# Designing a minibinder against ComFB

An arginine juts from a helix of the bacterial competence protein ComFB, at a site that mixes charged and hydrophobic side chains. ComFB is the target of a 93-residue minibinder.

Target sequence: MMRFDSIHNYYETLVVRELIQTFVEDIRDMDEDYLQDIVCIALNMLPSRYVRHDVDMAFFLTTNERIEMDKAVADAVIKAKKHVDEQYDEDDGANRANTF

Starting binder: SNKKMLSKKEQKKIVKKLVKQLEKILEEYKKDKDVYKTEYKAQKILKKVQKLWGRIDKDIMVTLLSLAANLASIDIDEKKAEKAIKKLKKAVA

A model of the two together, with the target as the first chain:
Amino acid sequence: MMRFDSIHNYYETLVVRELIQTFVEDIRDMDEDYLQDIVCIALNMLPSRYVRHDVDMAFFLTTNERIEMDKAVADAVIKAKKHVDEQYDEDDGANRANTF
Amino acid sequence: SNKKMLSKKEQKKIVKKLVKQLEKILEEYKKDKDVYKTEYKAQKILKKVQKLWGRIDKDIMVTLLSLAANLASIDIDEKKAEKAIKKLKKAVA
């Protein structure tokens, strides 16, 4: 059987790192599904960088490429969190209305 | 999440191991200032730390994530890293 389990988007690593660094004080109260929603939305805003091994990107990217990737990731994470927060506020209002 | 919490003994054991690895990474960075080597090594630890979500104390988890993410960036903050290591060592002493 063919195995593709190692193939992943390198941006997954960068998005998770950025989410932690930007929202470290808020993360303690976030559940895993909420965090996963943010990560998914951020990844869908970013181009694809598929690799078998992170080392392929970590050692071969230029300084300028890394800076550009980090800027794009920072923007995507902020926008993704805002989007999820707006979604959860709408859902929380609906859930409160359905408490009966 | 449906993940099971580790026992307090298991939590101390795994956190002590990860803190030692991250401390070594920081000490090597302080000597050679090789941010890309440090990022590569710290990213491997960050992936291990992520697997502990929901399995260890939340405050320890957040501190450990923040430390690993700091060392896995190109903008390493040495003072924050040292402070986080001290806090984690105290928590698992």
């Amino acid at each position: 059987m063919m195995r593709f389990d190692s193939i992943h988007n390198y941006y997954e690593t960068l998005v998770v790192r950025e989410l932690i660094q930007t929202f470290v004080e808020d993360i303690r109260d976030m559940d895993e599904d909420y965090l996963q929603d943010i990560v998914c939305i951020a990844l869908n805003m970013l181009p694809s960088r598929y690799v078998r091994h992170d080392v392929d990107m970590a050692f071969f990217l230029t300084t300028n490429e890394r800076i550009e990737m980090d800027k794009a990731v920072a923007d995507a994470v902020i926008k993704a969190k805002k989007h999820v927060d707006e979604q959860y506020d709408e859902d929380d209002g609906a859930n409160r209305a359905n408490t009966f | 999440s449906n993940k099971k919490m580790l026992s307090k003994k298991e939590q101390k054991k795994i956190v002590k191991k990860l803190v030692k690895q991250l401390e070594k990474i920081l000490e090597e960075y302080k000597k050679d200032k090789d941010v890309y080597k440090t990022e590569y090594k710290a990213q491997k630890i960050l992936k291990k730390v992520q697997k502990l979500w929901g399995r260890i104390d939340k405050d320890i988890m957040v501190t450990l994530l923040s430390l690993a993410a700091n060392l896995a960036s190109i903008d390493i903050d040495e003072k924050k890293a040292e402070k986080a290591i001290k806090k984690l060592k105290k928590a698992v002493a």

That arginine, the target's Arg66, meets the binder's Tyr36 and Glu39. All structures and effects described here are computed predictions, not measurements. Every substitution is in the binder, and each mutant is compared with the template, the best design so far.

## Leu65Met + Ala72Met

In the binder's third helix, Leu65 rests against target Ile20, and Ala72 makes a backbone hydrogen bond to target Arg17. What do two methionines do here?

Result: The mutant is predicted to bind more tightly and becomes the template. Met65 spans target Ile20 and Ile27, while Met72 lies against Thr13 and Arg17 and hydrogen-bonds through the backbone to Arg66. Added packing probably outweighs two salt bridges lost elsewhere, though neither substitution can be credited alone.

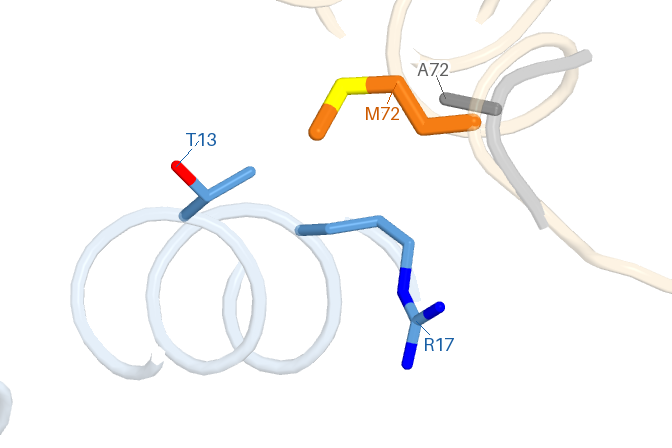
Ala72Met near target Thr13 and Arg17, with the old side chain gray, the new one orange and target residues blue. The close-ups each come from a single predicted structure, whose polar contacts are dashed; a bond that most other predictions lack is treated as absent in the text.

## Trp53Val + Lys58Glu

Trp53, in a binder loop, covers target Ile27, Glu32 and Leu35, while Lys58 in the third helix grazes target Arg28. How does a smaller side chain fare alongside a charge reversal?

Result: The pair is predicted to diminish binding and is dropped. Val53 makes no lasting contact, and Glu58 only brushes Arg28. Losing the ring is the likelier cause.

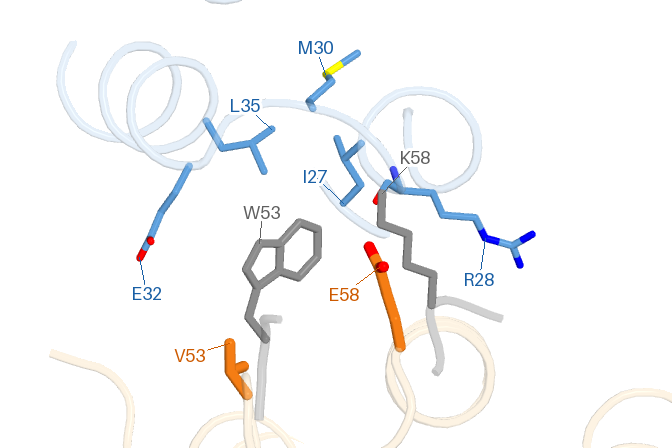
Trp53Val and Lys58Glu with target Ile27, Arg28, Met30, Glu32 and Leu35.

## Ile74Leu

Ile74, in the loop after the third helix, leans on target Arg66. Does moving a side-chain branch matter?

Result: This is a predicted gain, and it is carried forward. Leu74 has the same partner, so the contacts do not explain it; leucine may simply fit the arginine's hydrocarbon stem better.

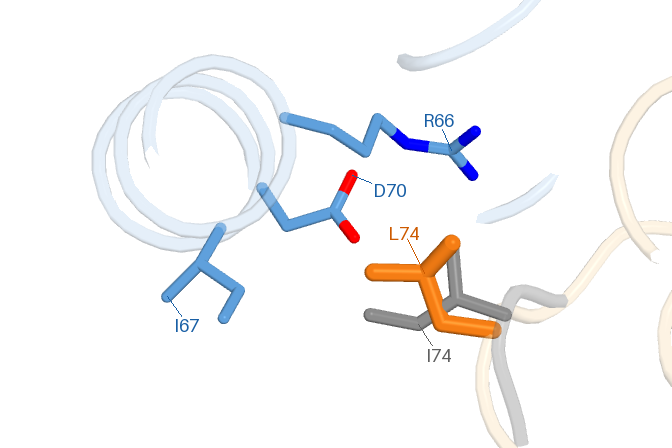
Ile74Leu beside target Arg66, Ile67 and Asp70.

## Trp53Phe

Binder Trp53 still covers target Ile27, Glu32 and Leu35. What happens with a single ring?

Result: The mutant is predicted to bind more weakly, so tryptophan stays. Phe53 keeps Glu32 and Leu35 but loses Ile27, apparently with nothing to compensate.

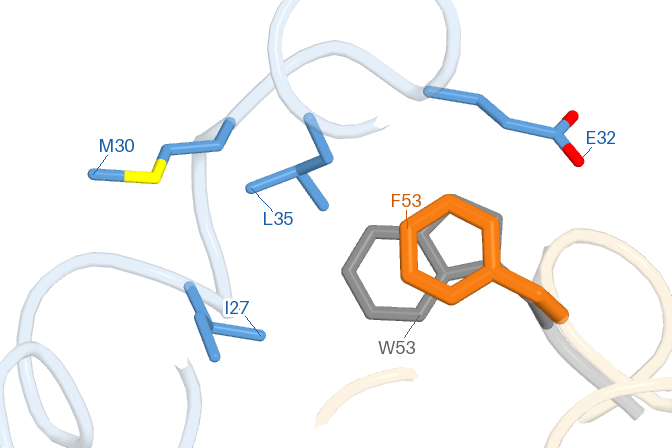
Trp53Phe among target Ile27, Met30, Glu32 and Leu35.

## Ser1Asn

Ser1, at the binder's amino terminus, has no persistent contact with the target. What does asparagine do there?

Result: Predicted binding is essentially unchanged, and the template stands. Asn1 also stays clear of the target.

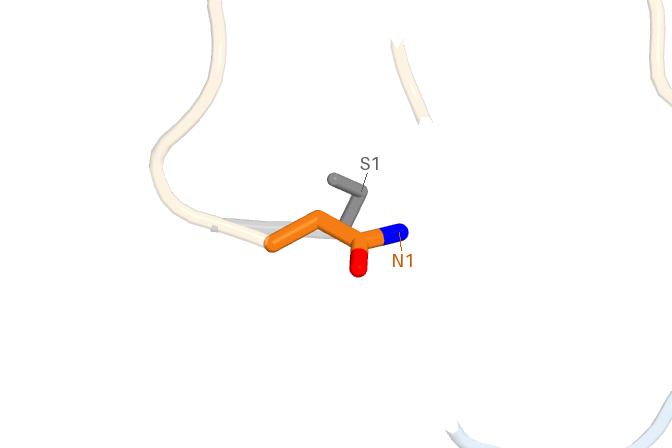
Ser1Asn, with no target residue near enough to draw.

## Gln43Ser + Trp53Tyr

Gln43, in the second helix, touches and hydrogen-bonds to target Thr13 and Asp54. Trp53 sits over target Ile27, Glu32 and Leu35. What follows when both shrink?

Result: Together they are predicted to stabilize the complex, and both enter the template. Ser43 only skims Thr13, and binder Glu39 now lies against target Tyr10. Tyr53 stays on Glu32 and hydrogen-bonds to the target backbone at Ile27 and Met30, which phenylalanine cannot do. Either those bonds or the extra room at position 43 could be responsible.

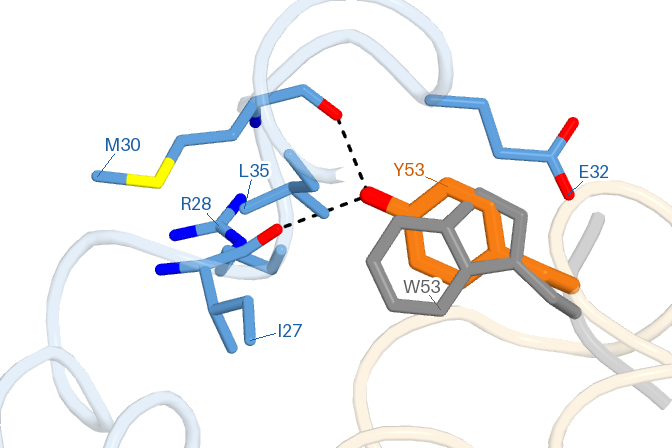
Trp53Tyr with target Ile27, Arg28, Met30, Glu32 and Leu35.

## Tyr36Phe + Val62Ala

Tyr36, in the second helix, nestles among target Met57, Ala58, Leu61 and Arg66. Val62, in the third, meets target Ile27 and Arg28. Do a hydroxyl and two methyl groups count?

Result: The predicted effect is neutral, and neither is kept. Phe36 retains all four partners, suggesting that the ring does the work. Ala62 hardly reaches Arg28, but binder Lys58 settles against it.

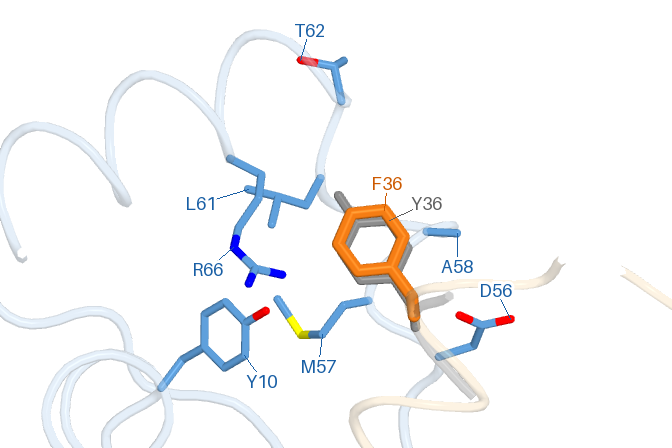
Tyr36Phe amid target Tyr10, Met57, Ala58, Leu61 and Arg66.

## Met72Ile + Ser73Thr

Binder Met72 lies along target Arg17 and makes a backbone hydrogen bond to Arg66. Next door, loop residue Ser73 brushes target Arg17, Gln21 and Arg66. What do two β-branched residues bring?

Result: They are predicted to boost binding and join the template. Ile72 makes backbone hydrogen bonds to both arginines, and both new side chains press on Arg17. This closer fit plausibly offsets a lost bond between binder Ala69 and target Gln21, though each substitution's share is unknown.

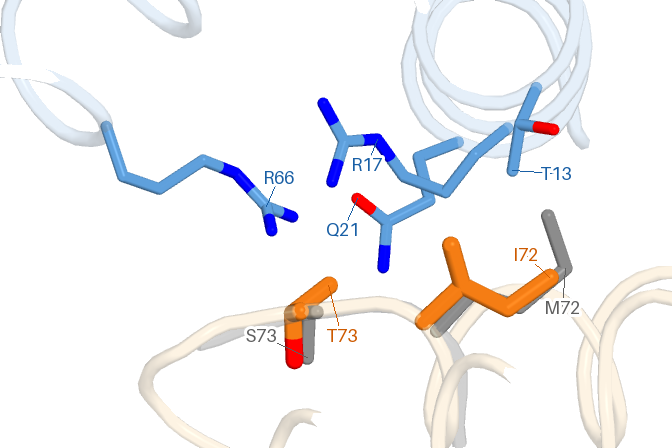
Met72Ile and Ser73Thr near target Thr13, Arg17, Gln21 and Arg66.

## Tyr36Lys + Leu74Ala

Binder Tyr36 and Leu74 both touch target Arg66, and Tyr36 also contacts Met57, Ala58 and Leu61. How do lysine and alanine compare?

Result: The predicted loss is large, and the mutant is discarded. Lys36 keeps Ala58 and hydrogen-bonds to the Leu61 backbone, while Ala74 loses touch with the target. Arg66 is stripped of both packing partners, a likely cause.

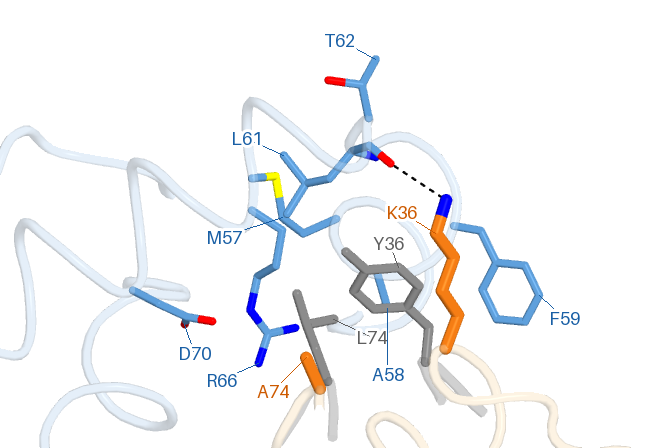
Tyr36Lys and Leu74Ala with target Met57, Ala58, Leu61, Arg66 and Asp70.

## Ile72Leu

Binder Ile72 rests on target Arg17 and makes backbone hydrogen bonds to Arg17 and Arg66. Does its isomer behave differently?

Result: Predicted binding holds about level, so isoleucine remains. Leu72 gives up the bond to Arg17 but adds contact with target Thr13, seemingly an even trade.

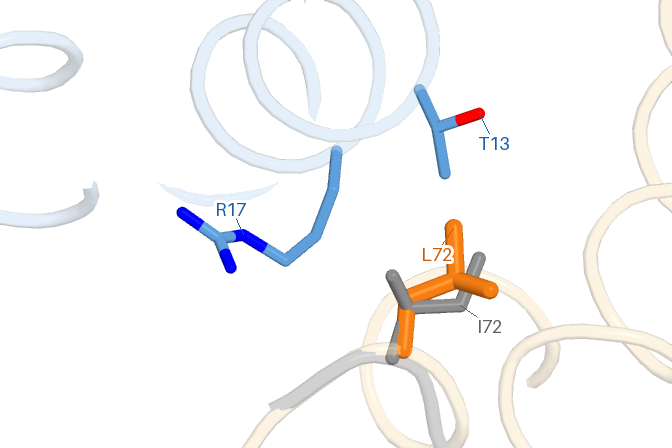
Ile72Leu beside target Thr13 and Arg17.

## Tyr36Arg + Glu39Ser

Tyr36 sits among target Met57, Ala58, Leu61 and Arg66. One turn along, binder Glu39 forms a salt bridge with Arg66 and both touches and hydrogen-bonds to target Tyr10. What do arginine and serine offer?

Result: They are predicted to destabilize the complex severely and are set aside. Arg36 hydrogen-bonds to the target backbone at Ala58 and Leu61, but Ser39 scarcely reaches Arg66. Those bonds apparently cannot replace the ring and the salt bridge, and a positive charge near Arg66 may add to the cost.

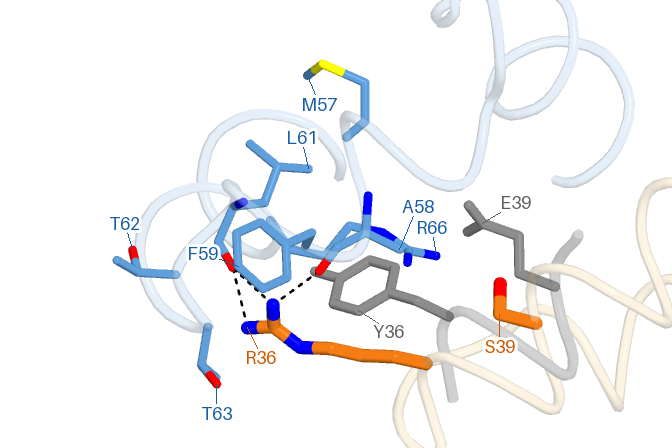
Tyr36Arg and Glu39Ser near target Met57, Ala58, Leu61 and Arg66.

## Glu39Ala + Asp59Thr

Glu39 engages target Tyr10 and Arg66, while Asp59 in the third helix pairs with target Arg28. What happens when both acids become neutral?

Result: The mutant is predicted to bind far more weakly and is not kept. It finds no reliable docked position, so its contacts cannot be read. Removing salt bridges at both ends of the site is a plausible cause, but their effects cannot be separated.

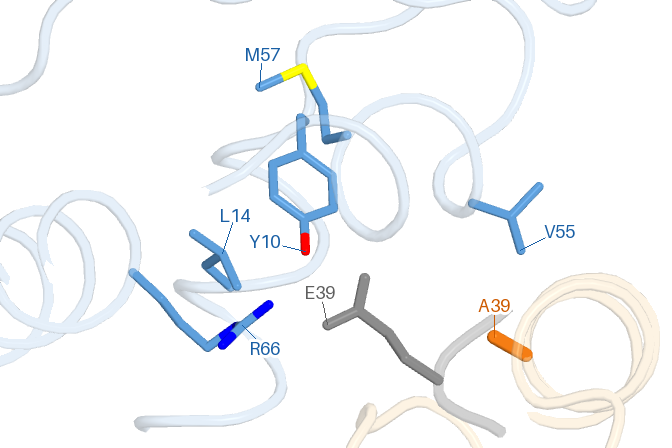
Glu39Ala with target Tyr10, Leu14, Val55, Met57 and Arg66.

## Val62Ala

Binder Val62 now leans only on target Arg28. What does alanine do by itself?

Result: There is no appreciable predicted change, and valine stays. Ala62 still meets Arg28, so the extra methyl groups seem dispensable.

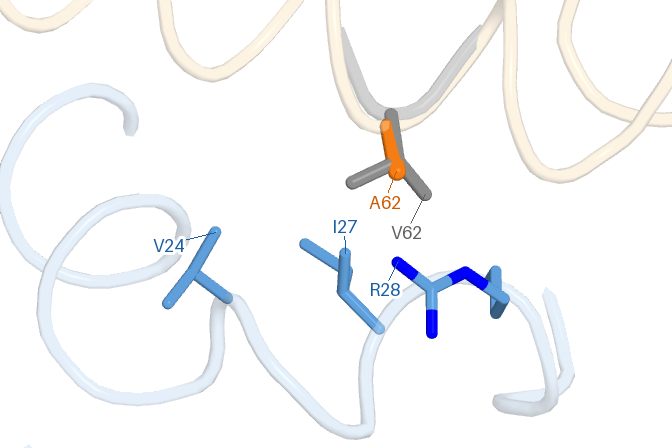
Val62Ala near target Val24, Ile27 and Arg28.

## Leu74Gly

Binder Leu74 lies against target Arg66. How does the loop fare without this side chain?

Result: Glycine is predicted to diminish binding sharply, so leucine is retained. Gly74 makes only glancing contact with Arg66, and binder Tyr36 loses target Met57. Lost packing and a looser loop may both contribute.

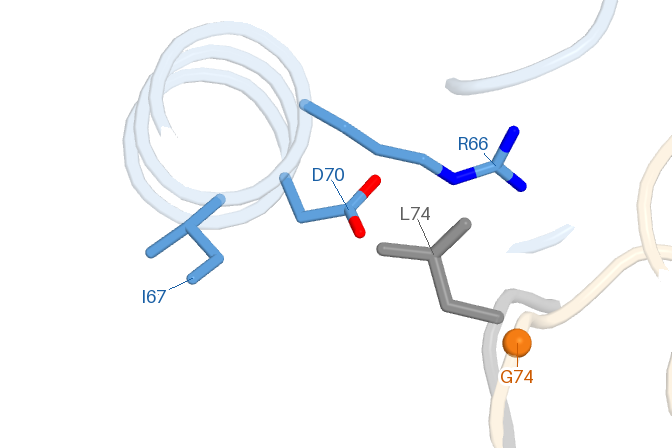
Leu74Gly beside target Arg66, Ile67 and Asp70.

## Ile72Ala

Ile72 touches target Arg17 and makes backbone hydrogen bonds to both Arg17 and Arg66. What does a return to the starting alanine do?

Result: It brings a large predicted loss and is rejected. No dependable binding position emerges. The starting design docks with alanine here, so the need for bulk may depend on the substitutions made since.

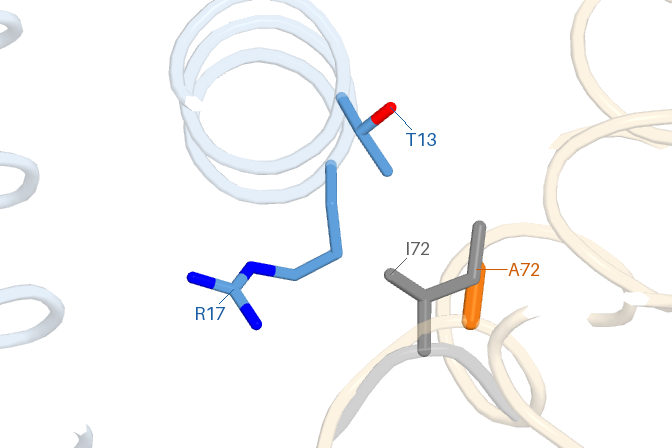
Ile72Ala near target Thr13 and Arg17, with the mutant laid onto the template's pose.

## Ser43Leu

Binder Ser43 only skims target Thr13. What does a larger, hydrophobic side chain do here?

Result: The mutant is predicted to bind much more weakly, and serine stays. Leu43 does contact Thr13, but binder Tyr53 loses its bond to target Ile27, and binder Thr73 comes away from target Arg17. Leucine may wedge the binder out of position, where flexible, polar glutamine could be accommodated.

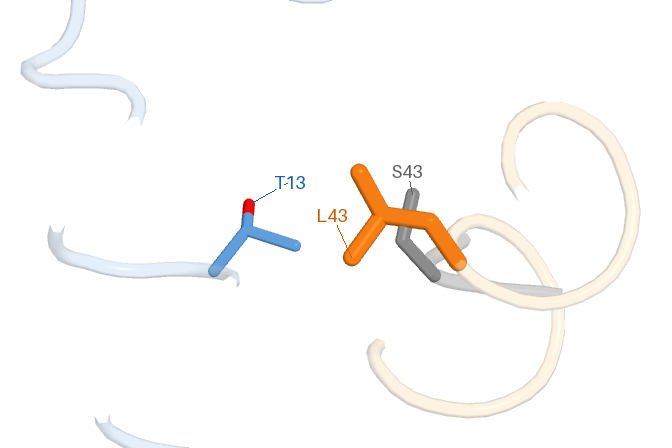
Ser43Leu beside target Thr13.

## Lys3Glu + Tyr53Phe

Lys3, near the binder's amino terminus, forms a salt bridge with target Glu32. Tyr53 covers target Glu32 and Leu35 and hydrogen-bonds to the backbone of Ile27 and Met30. What comes of reversing the charge and removing the hydroxyl?

Result: Predicted binding is about the same, and the template is unchanged. Glu3 sits near the like-charged Glu32, and Phe53 keeps its packing without the hydrogen bonds. The contacts do not explain this tolerance, which cautions against crediting the tyrosine hydroxyl for the earlier predicted gain.

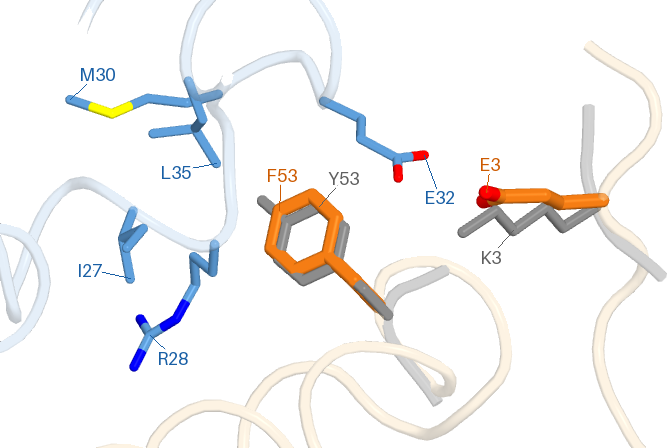
Tyr53Phe and Lys3Glu with target Ile27, Arg28, Met30, Glu32 and Leu35.

## What ComFB wants from a binder

The best design carries Gln43Ser + Trp53Tyr + Leu65Met + Ala72Ile + Ser73Thr + Ile74Leu. It is predicted to bind far more tightly than the starting binder, with a confidently modelled interface.

Final binder: SNKKMLSKKEQKKIVKKLVKQLEKILEEYKKDKDVYKTEYKASKILKKVQKLYGRIDKDIMVTLMSLAANLITLDIDEKKAEKAIKKLKKAVA

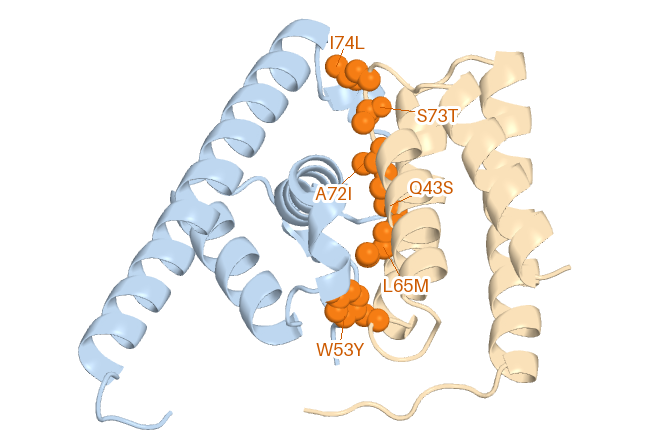
The final complex, with the target pale blue, the binder pale orange and side chains that differ from the start as orange spheres.

The predictions favor surrounding target Arg66 with an aromatic ring at binder position 36, glutamate at 39 and leucine at 74. Against target Arg17 they favor isoleucine or leucine at 72, with threonine at 73 beside it. In the best design, binder Met65 covers target Ile20 and Ile27, an aromatic ring at 53 covers Glu32 and Leu35, and Asp59 pairs with Arg28. Position 43 does best as a small polar residue, while positions 1 and 62 tolerate the changes tried.

The predictions argue against trimming 72 or 74, placing leucine at 43, or neutralizing both Glu39 and Asp59. A positive charge at 36 and valine at 53 also look unfavorable, although each is seen only alongside another substitution.